# Fitting an antibody to a face of aromatic and polar side chains

How do you cover a surface where greasy side chains sit right beside charged and polar ones? A binder has to shelter the first kind from water without leaving the second short of partners. That was the problem posed by our target, the immunity protein 40 domain-containing protein from Deminuibacter soli.

The target sequence was: MQLMNFYAARIPILGGDIYECTNNVMSSNYDNWYCDKLPGEATDEFLNRSIMKSKNYIEAYQNKDPDKIFFVLVPAI

We started from this antibody Fv: VH: QVQLQQSGPELVRPGASVKISCKASGYASSYLFINWVKQRPGQGLEWIGWILTYNGQTKYNEKFKGKATLTVDKSSSTAFMQLSSLTSEDSAVYFCATLGFNALLYWGQGTTVTVSS VL: DIVMTQAAFSNPVTLGTSASISCRSSKSSKSSKSSRILYWYLQRPGQSPQLLIYRLSRRLSGVPDRFSGSGSGTDFALRISRVEAEDVGVYYCGQDLDLSATFGTGTKLELK

Residues are numbered sequentially along each chain, and antibody residues are called heavy or light. Every structure and binding outcome here came from prediction, with nothing measured. Each step was made on, and compared with, the best design so far, the baseline.

## Light Arg55Asn and Arg58Lys

Taken together, light Arg55Asn and Arg58Lys were predicted to disfavor binding. Lys58 preserved the old arginine's packing on target Tyr34 and its salt bridge to Asp36, but Asn55 no longer reached target Asn32. That made position 55 the likelier culprit, although neither mutation was tested alone.

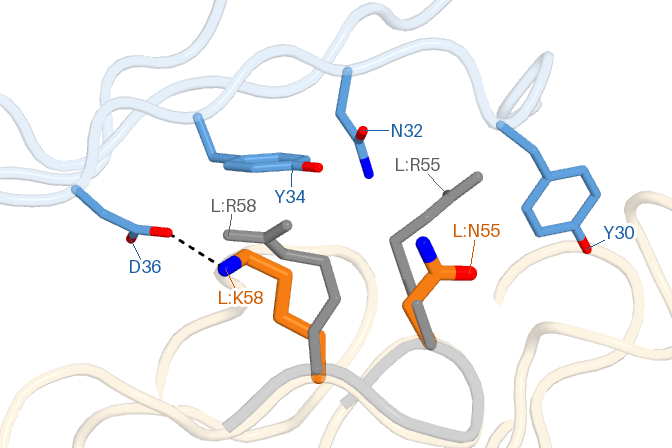
Light Arg55Asn and Arg58Lys are shown near target Tyr30, Asn32, Tyr34 and Asp36, with old side chains gray, new ones orange and target residues blue. The close-ups each come from a single predicted structure, whose polar contacts are dashed; some don't hold up in repeat predictions, and the text doesn't count them.

## Heavy Phe33Leu

The effect of heavy Phe33Leu on predicted binding was detrimental. The phenylalanine, in CDR-H1, had rested against target Tyr19 and Met26. Leucine held only Tyr19, which suggested that a broad ring was needed to span both.

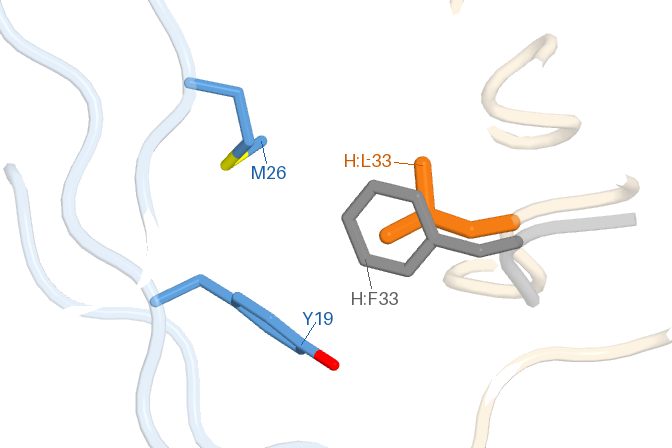
Heavy Phe33Leu is shown with target Tyr19 and Met26.

## Heavy Phe33Val

Heavy Phe33Val was expected to weaken the complex. Valine gave up both Tyr19 and Met26 and touched target Val72 instead. With leucine and valine both falling short, greasiness alone did not seem enough here.

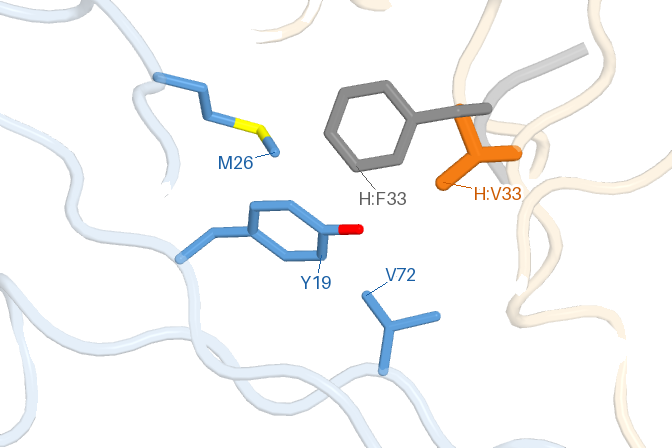
Heavy Phe33Val is shown with target Tyr19, Met26 and Val72.

## Heavy Gly100Asp

When introduced into this binder, heavy Gly100Asp severely impaired predicted binding, and no reliable pose emerged. The CDR-H3 glycine had just grazed target Asp17 and Val74. An aspartate there would plausibly crowd the space and press one negative charge toward another.

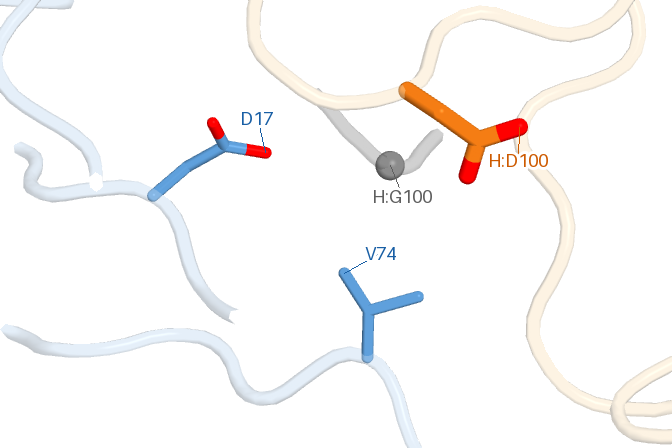
Heavy Gly100Asp is shown with target Asp17 and Val74.

## Light Ser34Ile

The light Ser34Ile variant behaved, in the model, much like the baseline. The CDR-L1 serine had leaned on target Tyr30, while isoleucine found no lasting partner. Light Arg36 picked up Tyr30, perhaps making up the loss. We kept serine.

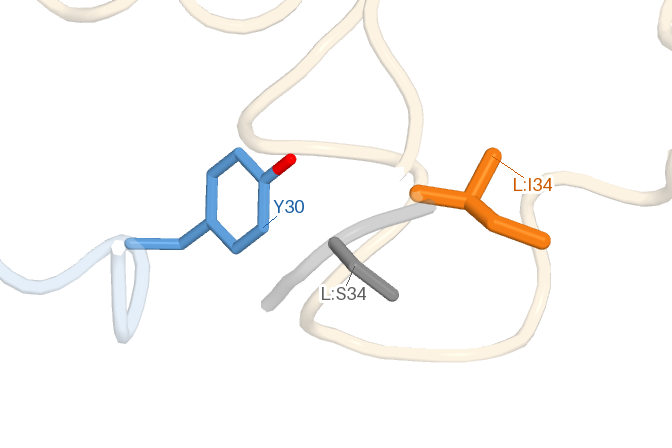
Light Ser34Ile is shown with target Tyr30.

## Heavy Ser29Tyr

The computed verdict on heavy Ser29Tyr was essentially unchanged binding. It traded a hydrogen bond to target Gln2 for packing on Phe6, Leu73 and Pro75, plus a hydrogen bond to the Leu73 backbone. That looked like a richer interface, yet it brought no clear gain, and serine stayed.

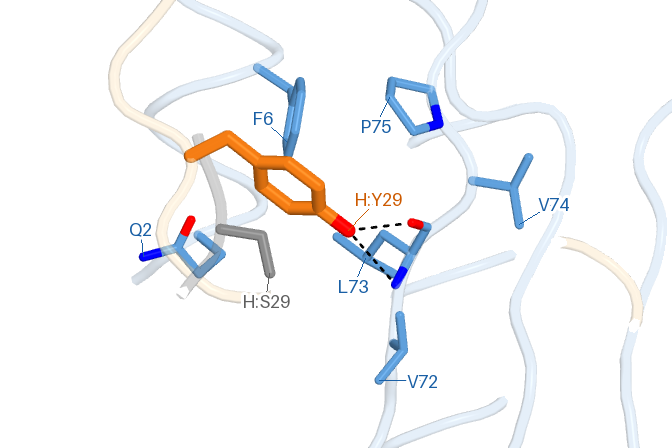
Heavy Ser29Tyr is shown with target Gln2, Phe6, Leu73 and Pro75.

## Heavy Asn102Leu and Leu105Ser

As a pair, heavy Asn102Leu and Leu105Ser appeared to disfavor predicted binding strongly, leaving no trustworthy pose. Asn102 had hydrogen-bonded to target Ser28 and packed on Tyr30, while Leu105 had only brushed Val74. Leucine's side chain cannot make that hydrogen bond, and serine may have supported the CDR-H3 loop poorly. We could not separate those explanations.

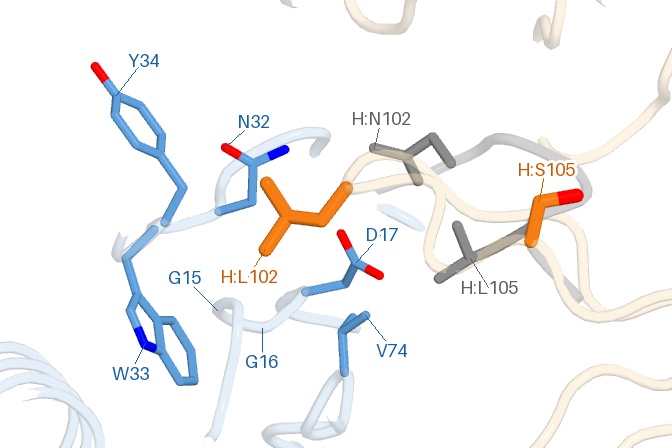
Heavy Asn102Leu and Leu105Ser are laid onto the earlier design's pose, near target Asp17, Asn32, Tyr34 and Val74.

## Heavy Phe101Met and Tyr106Asn

The modelled effect of heavy Phe101Met with Tyr106Asn was unfavorable. Methionine retained the packing on target Gly15, Tyr34 and Val74 and the backbone hydrogen bond to Asp17, but lost Leu14. Asn106 lost the tyrosine's hydrogen bond to the Pro75 backbone and scarcely reached Ile77. Removing either CDR-H3 ring could have been responsible.

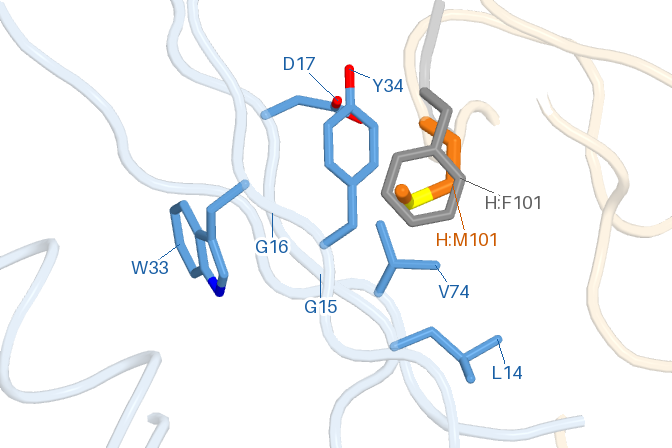
Heavy Phe101Met is shown with target Leu14, Gly15, Asp17, Tyr34 and Val74.

## Heavy Gly100Thr

Heavy Gly100Thr was expected to weaken the complex, even though threonine packed on target Val74 where glycine had hardly touched it. The penalty was milder than with aspartate, but threonine is neutral, so charge could not be the whole story. The loop probably needed glycine's small size or its backbone freedom.

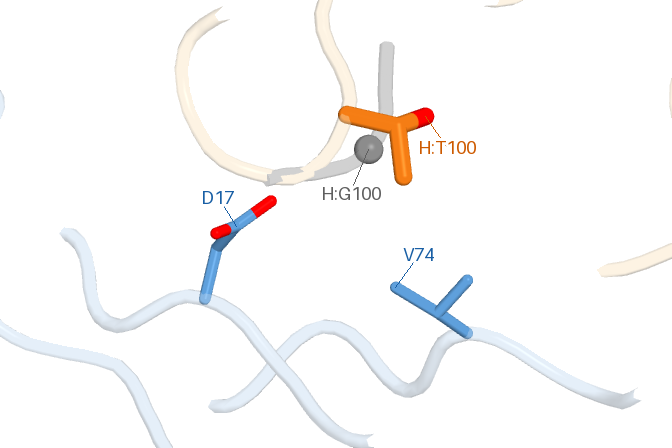
Heavy Gly100Thr is shown with target Asp17 and Val74.

## Heavy Tyr27His

Once introduced, heavy Tyr27His had no clear effect on predicted binding. The CDR-H1 tyrosine had sat on target Pro75, whereas histidine settled against Asn5, Phe6 and Ile11, and heavy Tyr31 let go of Phe70. These changes seemed to balance, and we retained tyrosine.

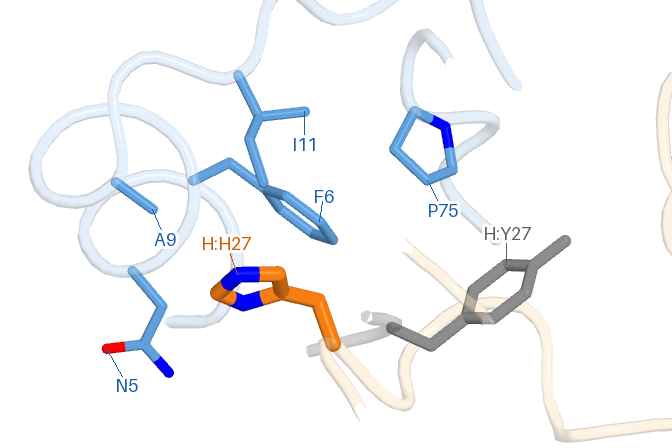
Heavy Tyr27His is shown with target Asn5, Phe6, Ile11 and Pro75.

## Light Leu60Phe

The light Leu60Phe variant behaved as an improved binder in the prediction. The CDR-L2 leucine had made no consistent contact, but phenylalanine reached target Leu14, which heavy Phe101 also touched. The longer ring probably extended that hydrophobic cluster. This became the baseline.

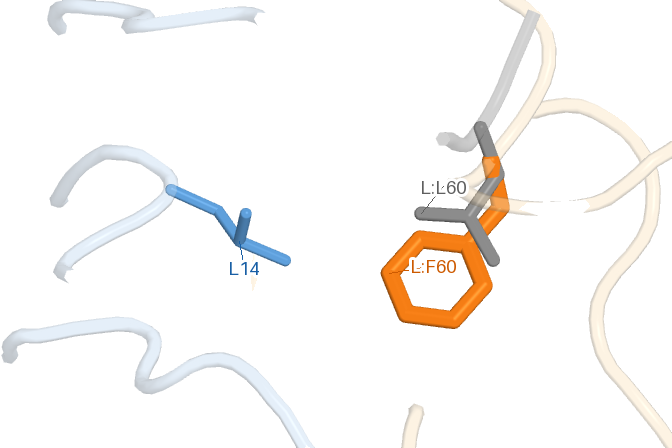
Light Leu60Phe is shown with target Leu14.

## Light Tyr54Asp and Leu97Phe

The verdict on light Tyr54Asp with Leu97Phe was little change in computed binding. Framework position 54 went from packing on target Tyr34 to skimming it, and position 97 only grazed Tyr30 with either side chain. New packing by light Ser61 on target Leu14 and heavy Asn102 on Tyr30 may have compensated. Neither mutation was kept.

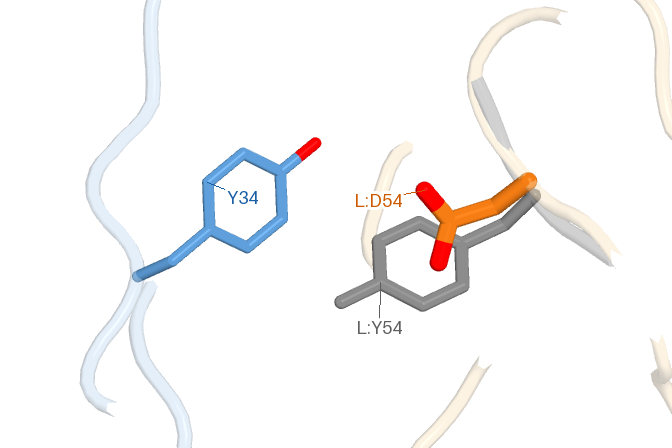
Light Tyr54Asp is shown with target Tyr34.

## Heavy Ser29Asn and Tyr31Asn

Taken together, heavy Ser29Asn and Tyr31Asn were predicted to favor binding. Position 29 lost its hydrogen bond to target Gln2 and gained nothing lasting. Tyr31 had packed on Gln2 and Phe70; Asn31 still touched Phe70 and hydrogen-bonded to Gln2 through its backbone. Heavy Asn102 also gained a hydrogen bond to target Asn32. CDR-H1 may have seated better, though neither mutation could take the credit alone. Both entered the baseline.

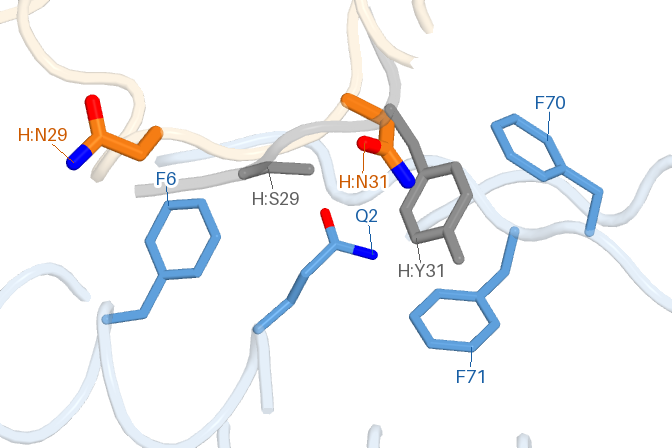
Heavy Ser29Asn and Tyr31Asn are shown with target Gln2, Phe6 and Phe70.

## Heavy Leu52Phe

The effect of heavy Leu52Phe on modelled binding was favorable. Leucine, in CDR-H2, had touched only target Phe70, whereas phenylalanine also covered Met26 and Val72. Heavy Trp50 now met Met26 and heavy Leu99 met Tyr19. Filling this hydrophobic patch apparently outweighed the loss of heavy Leu105's packing on Val74 and light Arg55's hydrogen bond to Asn32. We carried it forward.

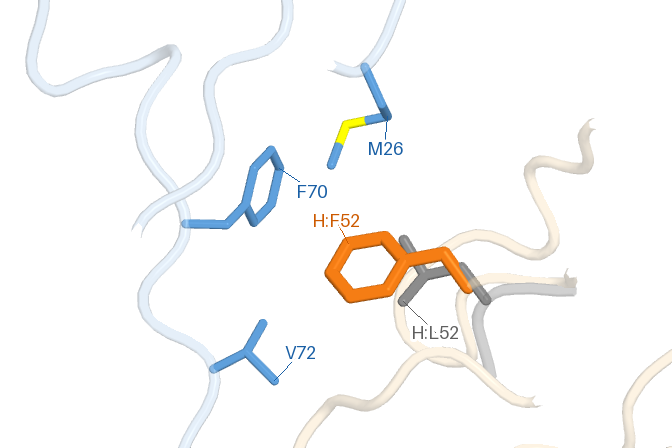
Heavy Leu52Phe is shown with target Met26, Phe70 and Val72.

## Heavy Asn31Trp and light Arg58Ile

Heavy Asn31Trp with light Arg58Ile was expected to leave the complex about as strong as before. Tryptophan kept the backbone hydrogen bond to target Gln2 and added packing on Gln2 and Phe70. Isoleucine surrendered the arginine's packing on Tyr34 and its salt bridge to Asp36. A gain may have cancelled a loss, or both may have mattered little. The baseline stood.

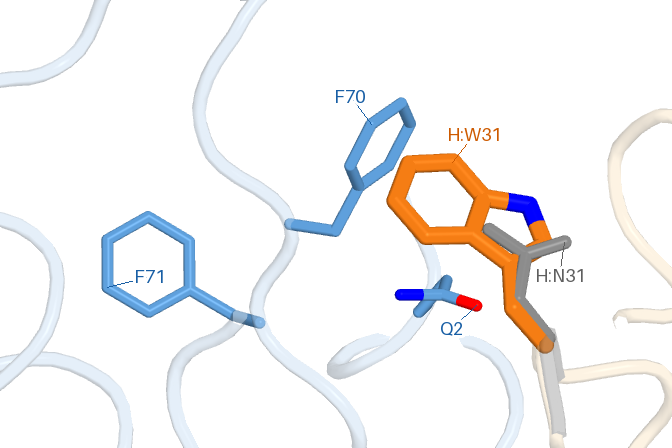
Heavy Asn31Trp is shown with target Gln2, Phe70 and Phe71.

## The resulting design

The best design carried light Leu60Phe and heavy Ser29Asn, Tyr31Asn and Leu52Phe. It was predicted to bind far better than the starting antibody, with a confidently modelled interface.

Its sequence was: VH: QVQLQQSGPELVRPGASVKISCKASGYANSNLFINWVKQRPGQGLEWIGWIFTYNGQTKYNEKFKGKATLTVDKSSSTAFMQLSSLTSEDSAVYFCATLGFNALLYWGQGTTVTVSS VL: DIVMTQAAFSNPVTLGTSASISCRSSKSSKSSKSSRILYWYLQRPGQSPQLLIYRLSRRFSGVPDRFSGSGSGTDFALRISRVEAEDVGVYYCGQDLDLSATFGTGTKLELK

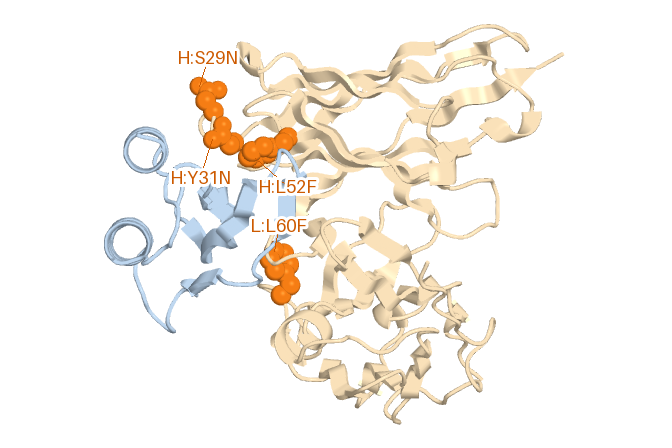
The whole final complex is shown with the target pale blue, the binder pale orange and side chains that differ from the start as orange spheres.

## What this target wants

So what did the predictions favor? Above all, they favored aromatic rings on the target's exposed hydrophobic strands: phenylalanine at heavy 33 across Tyr19 and Met26, at heavy 52 over Met26, Phe70 and Val72, and at light 60 against Leu14. Each outperformed leucine at the same position.

They also favored leaving CDR-H3 intact, with glycine at heavy 100 beside target Asp17 and Val74. On the evidence of paired mutations only, that meant keeping rings at heavy 101 and 106, and a polar Asn102 toward target Ser28 along with Leu105. Paired evidence likewise supported asparagines at heavy 29 and 31 and the arginines at light 55 and 58, although the salt bridge to target Asp36 was never shown to be essential. Heavy 27 and light 34 tolerated the substitutions tried.

The predictions argued against shrinking heavy Phe33, stripping both rings from CDR-H3, or putting bulk, especially acidic bulk, at heavy 100. Extra contacts alone did not assure a predicted gain; the individual mutations that paid off placed a ring where it could reach hydrophobic surface that a leucine had missed.